Engineer: How does a nanobody grip a site made largely of strands, where greasy side chains and exposed backbone lie among charged groups? The target is a MoaD/ThiS family protein from Thermanaeromonas.

The target sequence is: MEITLKYYNLVSEVTGKTTERFPLPEGKEGLTLAELLELLIQRYGKEMGKLLFREPRKVNPSLLILANGQLLTRGEGNIEEMGQQFIGPGAEIALLSAIAGG

The starting nanobody is: EVQLVESGGGLVQTGGSLRLSCTASGSVSGFLLFGWYRQVPGTQYELVAGILSGGNLVYEDSVKGRFTISRDNAKNTLYLQMNSLKPEDTGMYYCAGVPRSSNRQSWGQGTQVTVSS

In silico complex, binder last:
Amino acid sequence: MEITLKYYNLVSEVTGKTTERFPLPEGKEGLTLAELLELLIQRYGKEMGKLLFREPRKVNPSLLILANGQLLTRGEGNIEEMGQQFIGPGAEIALLSAIAGG
Amino acid sequence: EVQLVESGGGLVQTGGSLRLSCTASGSVSGFLLFGWYRQVPGTQYELVAGILSGGNLVYEDSVKGRFTISRDNAKNTLYLQMNSLKPEDTGMYYCAGVPRSSNRQSWGQGTQVTVSS
């Protein structure tokens, strides 16, 4: 079981990719947004961490995260609340920085 | 590939208004994001305003309350109404579209906005 990640703008520069098929953790039928963001930091390192978070536990306000076209990133970016959103198999997750290269 | 053509830029005094238009050569219904970027001198391109798939509107904090993004799907046209313009809004404005089915962004040629004091 897997999800599809799509990386836009500065996110694409950090990952070196535009699309990634991301297998779900073994034995799980999904993951939370917080778990996804942590796995991305583990894979891509501190540069990804700076992209995803402005400060500890606060998602960067310049980052737009959409699930199947629906915006997930709202309000103050508190990861305790935002990060509990569930991501199931077959989901398409778009990570779009409001900052583009040029 | 969808082509984007901007118009409506120009020179305006502080406090003035401009309306930018962006016409697409084809359907924009599949865009994840259809919006306006501007280039801040010495930096990267930054999203000014956008319409996301699903209908949410997003605005850069510095333009909230002054700029309004809208679209006319029958004409494949995106608009940016810019009111209460300030000199710091000066820059090159680009229409951009991001198809959901592709990670390739489409960009227009840009239209210059210059706000004099």

Analyst: It has to cover nonpolar surface while leaving polar groups with partners. All structures and outcomes here are computed, not measured. Numbering runs sequentially along each chain, with no antibody scheme. Every replacement is in the binder, and each mutant is compared with the parent sequence, the best design so far.

Engineer: Leu33 in CDR1 rests on target Leu96. Is Leu33→Phe expected to keep, gain or lose binding?

Analyst: It is likely to lose binding. No reliable pose emerges, so I can only infer that the rigid ring fits less well than leucine.

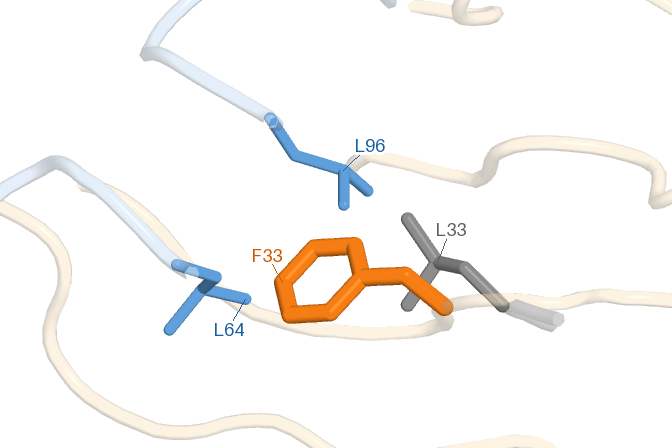
Leu33→Phe near target Leu64 and Leu96, with the old side chain gray, the new one orange and target residues blue. Throughout, dashed lines are the polar contacts of just the one model drawn; the discussion ignores those that don't recur across predictions.

Engineer: Does Leu33→Ser, at that same contact, weaken or strengthen the association?

Analyst: It weakens it greatly in the prediction, and the pose is uncertain. Serine is small and polar, so with phenylalanine also faring poorly, the position seems to need both nonpolar character and the right shape.

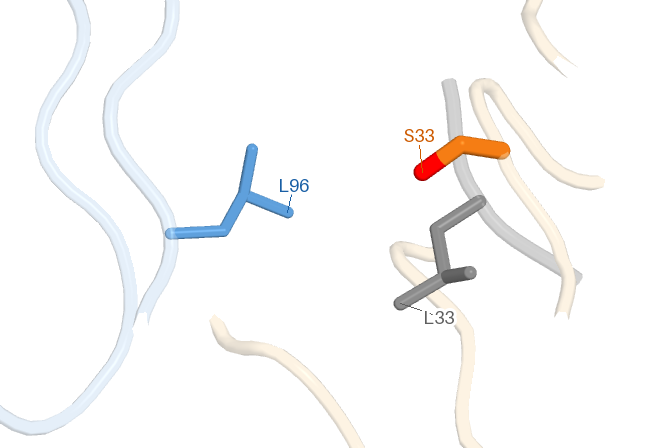
Leu33→Ser beside target Leu96.

Engineer: In CDR3, Arg100 forms a salt bridge with target Glu92 and a backbone hydrogen bond to Lys6, while Asn103 lies against target Tyr8 and Thr18. Any binding penalty from Leu33→Asn, Arg100→Lys and Asn103→Tyr together?

Analyst: Yes, a large predicted penalty, with no dependable pose. A polar residue at 33 is suspect after the serine result, but the replacements cannot be separated.

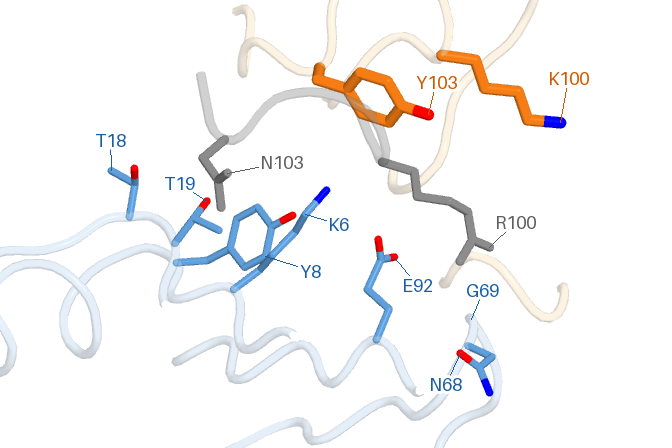
Asn103→Tyr and Arg100→Lys overlaid on the parent's pose, near target Lys6, Tyr8, Thr18 and Glu92.

Engineer: Gly54 in CDR2 grazes target Gly69 and Gln70. Does Gly54→Asn, with Leu33→Phe and Arg100→Glu, undermine what the parent sequence does well?

Analyst: Yes, modelled binding falls, and the placement is unclear. Glu100 might repel target Glu92, but Phe33 already does harm alone.

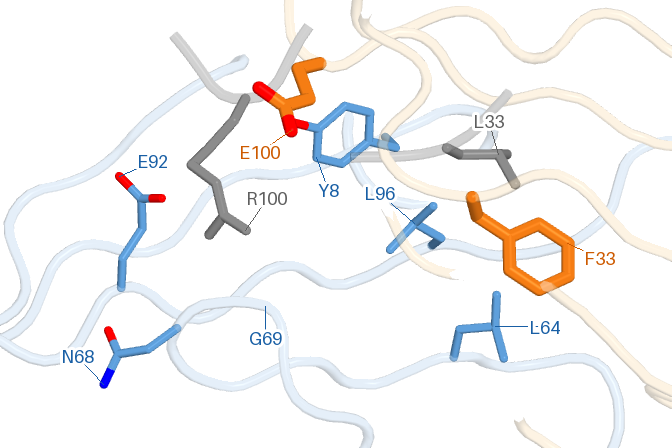
Arg100→Glu and Leu33→Phe near target Tyr8, Leu64, Glu92 and Leu96.

Engineer: Leu52 in CDR2 nestles against target Leu66 and Leu71. Would Leu52→Tyr with Arg100→Tyr disrupt binding?

Analyst: Yes, predicted binding is severely disrupted. Without a trustworthy pose, crowding at 52 and loss of the salt bridge at 100 are only possibilities.

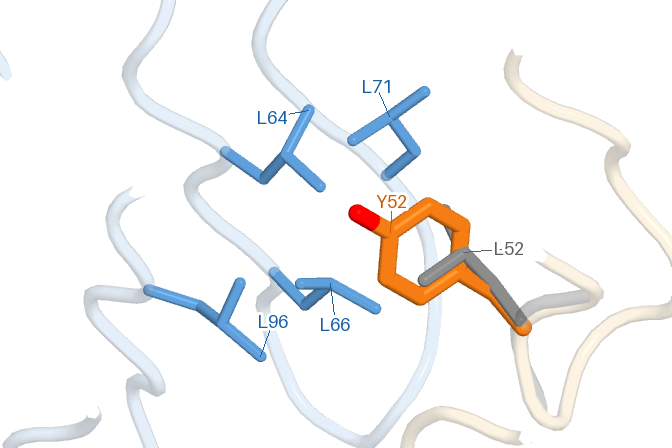
Leu52→Tyr overlaid on the parent's pose, near target Leu64, Leu66, Leu71 and Leu96.

Engineer: Ser53 hydrogen-bonds to the backbone of target Gly69. Should we expect Ser53→Gln to keep, gain or lose binding?

Analyst: It is likely to lose binding, and no convincing pose appears. A long, flexible polar side chain may sit poorly so near the target backbone.

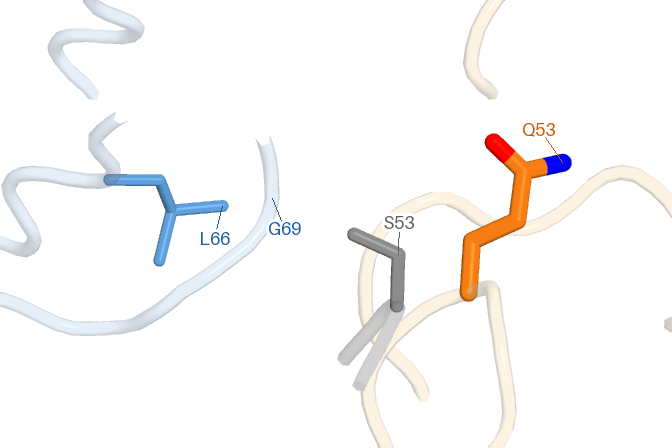
Ser53→Gln near target Leu66 and Gly69.

Engineer: Asn56 in CDR2 leans on target Leu71. Does Asn56→Asp weaken or strengthen the association?

Analyst: It strengthens it in the model, and this mutant becomes the parent sequence. Asp56 forms a salt bridge with target Arg74. The shape hardly changes, so the added negative charge is the likely cause.

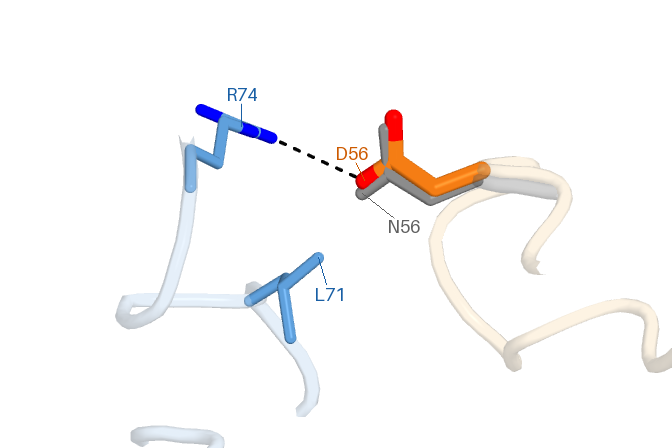
Asn56→Asp near target Leu71 and Arg74.

Engineer: Leu32 in CDR1 touches target Tyr8, and Arg100 now holds just its backbone bond to target Lys6. Any penalty from Leu32→Ile, Arg100→Leu and Asp56→Ile, at the new salt bridge?

Analyst: Yes, a heavy computed penalty. Ile32 still touches target Tyr8, Leu100 makes its backbone bond there, and Ile56 meets target Leu71. Losing the salt bridge probably matters, though binder Asp61 also approaches the like-charged target Glu76 and some framework contacts disappear.

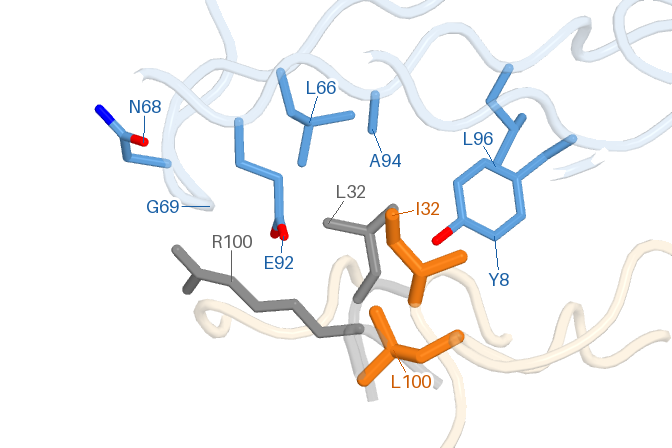
Leu32→Ile and Arg100→Leu near target Tyr8, Leu66, Glu92 and Leu96.

Engineer: Does Leu52→Thr undermine what the parent sequence achieves at target Leu66 and Leu71?

Analyst: No, it is predicted to keep pace, and the parent stays. Thr52 retains target Leu66, leaves Leu71 and hydrogen-bonds to the Gly69 backbone. The polar gain may offset the lost packing.

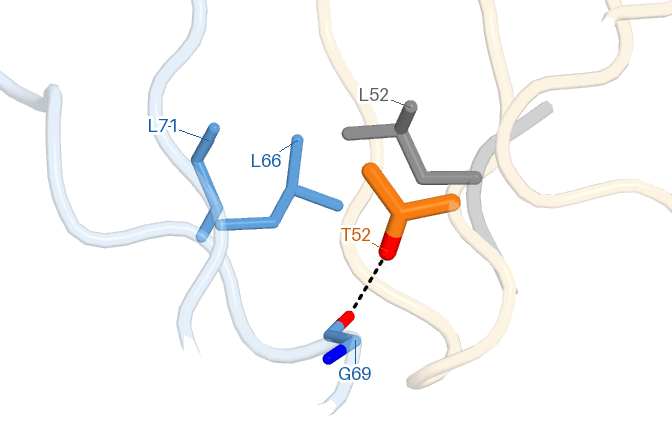
Leu52→Thr near target Leu66, Gly69 and Leu71.

Engineer: Val98 in CDR3 contacts target Tyr8 and Leu96. Would Val98→Ile disrupt binding, combined with Leu32→Phe at the Tyr8 contact and Asp56→Ala at the salt bridge?

Analyst: Yes, modelled binding suffers. Phe32 spreads across target Tyr8, Leu66 and Leu96, but Ile98 keeps only Tyr8 and Ala56 has no lasting partner. The wider packing apparently cannot cover the losses.

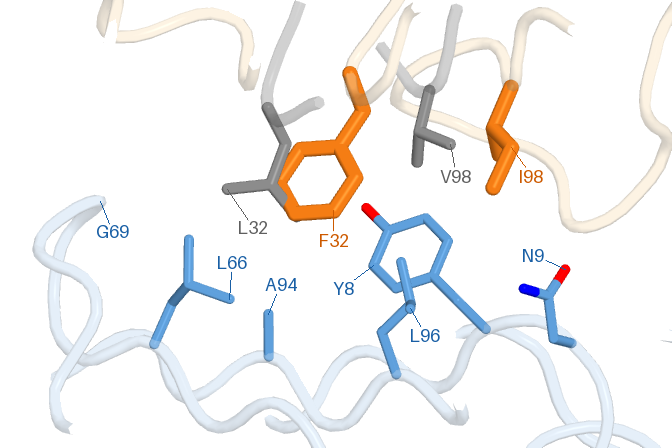
Leu32→Phe and Val98→Ile near target Tyr8, Leu66 and Leu96.

Engineer: Ser102 in CDR3 only brushes target Tyr8. Is Ser102→Asp expected to keep, gain or lose binding alongside Leu52→Asn, at the leucine patch, and Arg100→Gly, at the backbone bond?

Analyst: It is likely to lose a great deal, and no pose is credible. Glycine could loosen CDR3 and asparagine could weaken the packing, but neither is isolated.

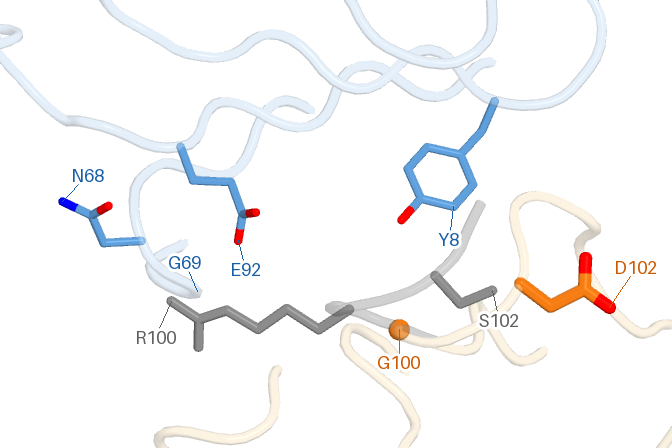
Arg100→Gly and Ser102→Asp near target Tyr8, Gly69 and Glu92.

Engineer: Do Leu32→Phe and Asp56→Tyr, at the contacts with target Tyr8 and Arg74, weaken or strengthen the association?

Analyst: They weaken it sharply in the prediction. Phe32 reaches target Tyr8, Leu66, Ala94 and Leu96, and Tyr56 lies on Gln70 and Leu71. Broader nonpolar contact again seems a poor trade for the charge pair.

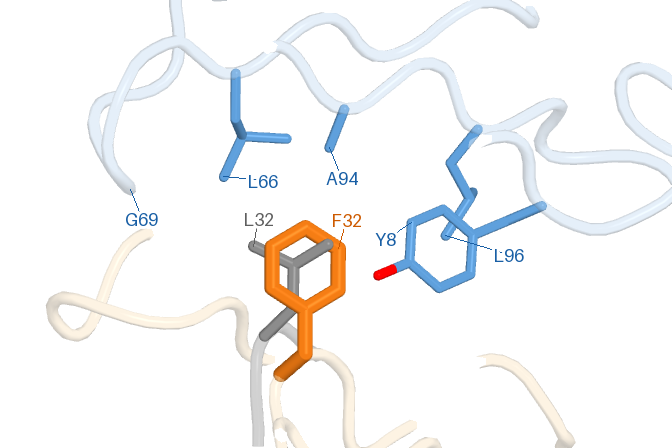
Leu32→Phe near target Tyr8, Leu66, Ala94 and Leu96.

Engineer: Ser53 now merely skims target Gly69. Any penalty from Ser53→Arg, with Asp56→Asn at the salt bridge and Arg100→Tyr at the backbone bond?

Analyst: Yes, a predicted penalty. Tyr100 makes backbone bonds to target Lys6 and Tyr8, and both touches and hydrogen-bonds to Glu92. Arg53 and Asn56 hardly engage the target. The missing salt bridge to target Arg74 is a plausible cause.

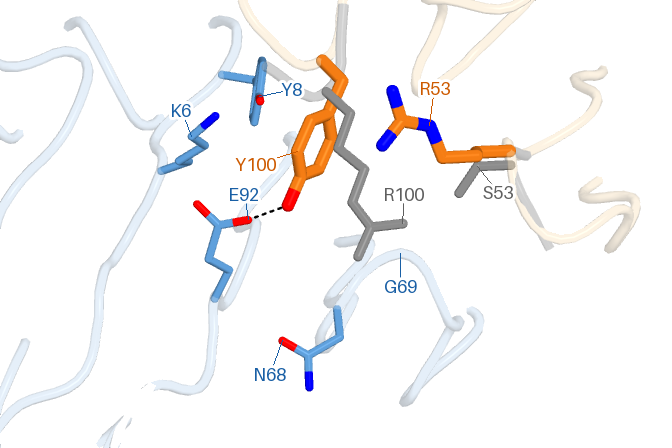
Arg100→Tyr and Ser53→Arg near target Lys6, Tyr8, Gly69 and Glu92.

Engineer: Gly54 has only glancing contact with target Gly69. Does Gly54→Ala undermine the parent sequence?

Analyst: No, computed binding holds about level, and the parent stays. The methyl group seems to fit but to bury little, just brushing target Gly69 and Gln70.

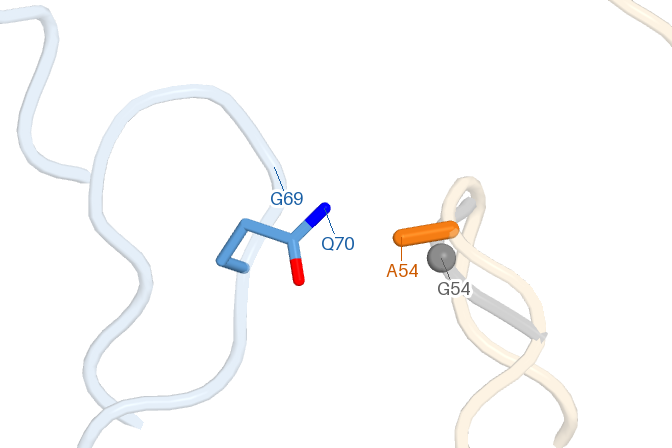
Gly54→Ala near target Gly69 and Gln70.

Engineer: Would Leu32→Ile and Ser53→Ile, beside target Tyr8 and Gly69 respectively, disrupt binding?

Analyst: No, they enhance predicted binding, and both enter the parent sequence. Ile32 touches target Tyr8, Leu66 and Leu96, while Ile53 settles on Gly69. Binder Arg100 regains its salt bridge to target Glu92, although binder Leu33 slips off Leu96. The branched side chains may seat the loops better, but neither earns separate credit.

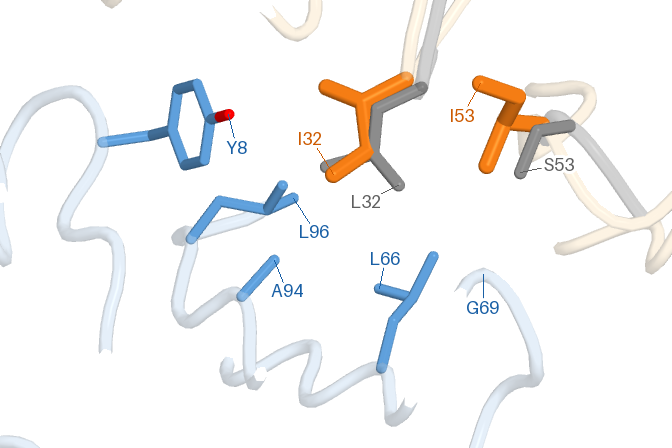
Leu32→Ile and Ser53→Ile near target Tyr8, Leu66, Gly69 and Leu96.

Engineer: Asp56 now pairs with target Arg74, touches Leu71 and bonds to its backbone. Asn103 touches target Tyr8 and hydrogen-bonds to Ser12. Is Asp56→Asn with Asn103→Tyr expected to keep, gain or lose binding?

Analyst: It is likely to lose substantially. Asn56 preserves the contacts with target Leu71 but not the salt bridge. Tyr103 covers target Lys6, Tyr8 and Thr18 but gives up Ser12. The earlier single replacement at 56 implicates the lost charge, though Tyr103 may contribute.

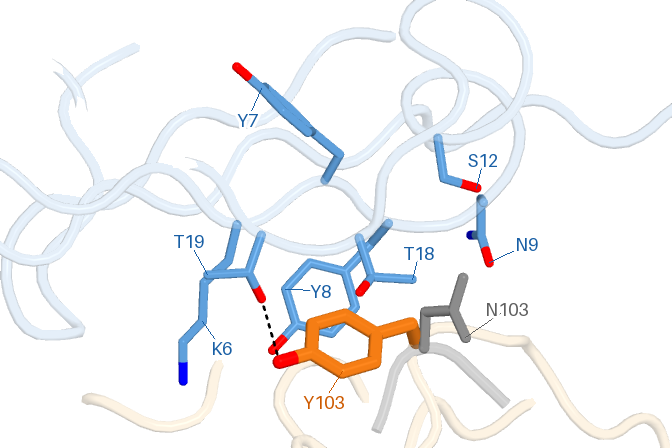
Asn103→Tyr near target Lys6, Tyr8, Ser12 and Thr18.

Engineer: Pro99 in CDR3 scarcely meets target Tyr8. Does Pro99→Leu, with Asp56→Ile at the salt bridge, weaken or strengthen the association?

Analyst: It weakens it greatly in the model. Ile56 rests on target Gln70 and Leu71, and Leu99 remains marginal. The charge pair is gone, and removing proline may also relax the loop.

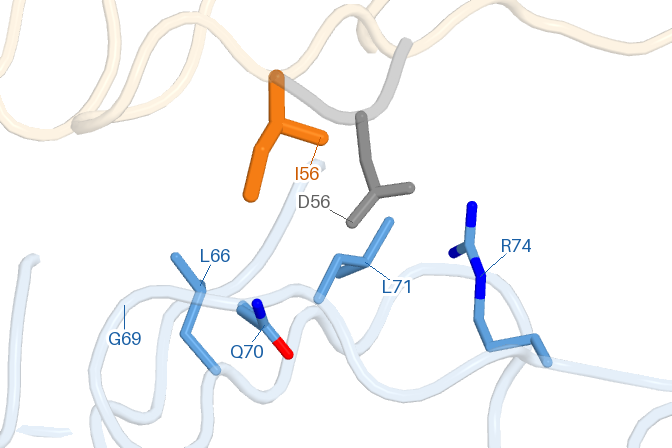
Asp56→Ile near target Gln70, Leu71 and Arg74.

Engineer: Val98 and Asn103 contact target Tyr8, Asn103 also bonds to target Ser12, and Ser102 only grazes Tyr8. Any penalty from Val98→Leu, Ser102→Tyr and Asn103→Arg?

Analyst: None; the prediction is a bonus, and all are carried forward. Tyr102 lies across target Lys6, Tyr8 and Thr18 and hydrogen-bonds to the Thr18 backbone. Leu98 stays on Tyr8, while Arg103 finds no steady partner. Binder Leu33 returns to target Leu96 as Ile32 leaves it, and Ile53 loses its packing on Gly69. The new ring is an appealing explanation, but it is never tested alone.

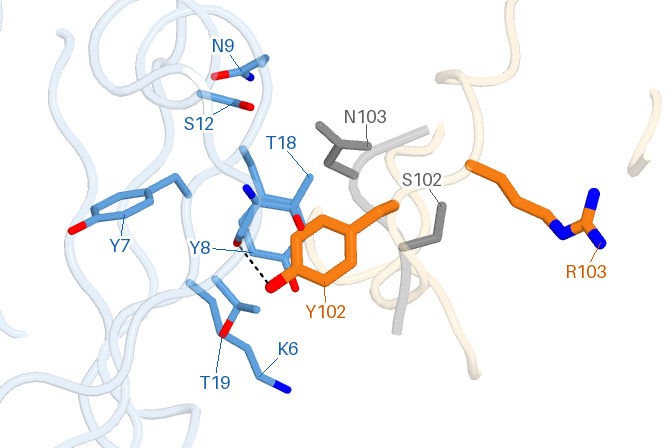
Ser102→Tyr and Asn103→Arg near target Lys6, Tyr8, Ser12 and Thr18.

Engineer: Which design is best overall?

Analyst: That mutant, which has a confident modelled interface and is predicted to bind far better than the start. It carries Leu32→Ile, Ser53→Ile, Asn56→Asp, Val98→Leu, Ser102→Tyr and Asn103→Arg.

Its sequence is: EVQLVESGGGLVQTGGSLRLSCTASGSVSGFILFGWYRQVPGTQYELVAGILIGGDLVYEDSVKGRFTISRDNAKNTLYLQMNSLKPEDTGMYYCAGLPRSYRRQSWGQGTQVTVSS

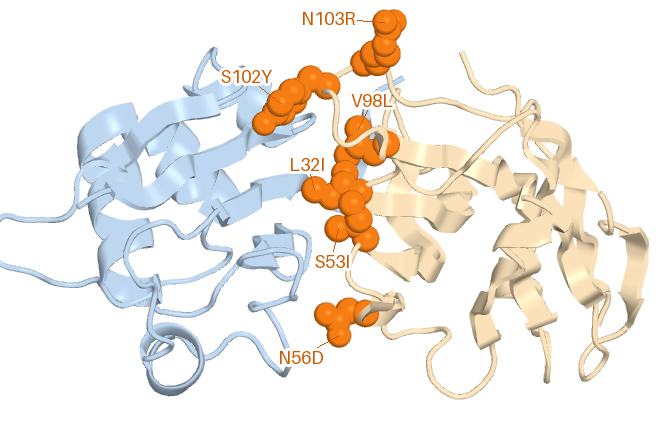
The final complex, with the target pale blue, the binder pale orange and side chains that differ from the start as orange spheres.

Engineer: What does this target want from a binder?

Analyst: The predictions favor aspartate at binder position 56, facing target Arg74. That gain is isolated by a single replacement, and every mutant that removes it fares worse, albeit with other changes.

They also favor moderately sized aliphatic side chains on the nonpolar face: binder Ile32 and Leu98 on target Tyr8, Leu33 on Leu96, and Leu52 on Leu66 and Leu71. Threonine is tolerated at 52, as is alanine at 54. Ile53 and Tyr102 each arrive in an improved combination, with the tyrosine offering both a ring and a hydroxyl near target Thr18. Binder Arg100 pairs with target Glu92 despite lying near the positive Lys6, and no mutant replacing it improves.

The framework matters in the model too. Binder Thr43, Tyr45 and Leu47 make backbone hydrogen bonds with target Gly102, Ala100 and Ala98, while binder Gln44 and Trp107 rest on target Ile99 and Ala100, though none is varied here.

The predictions argue against phenylalanine or serine at 33, glutamine at 53, and giving up the charge at 56 for extra packing.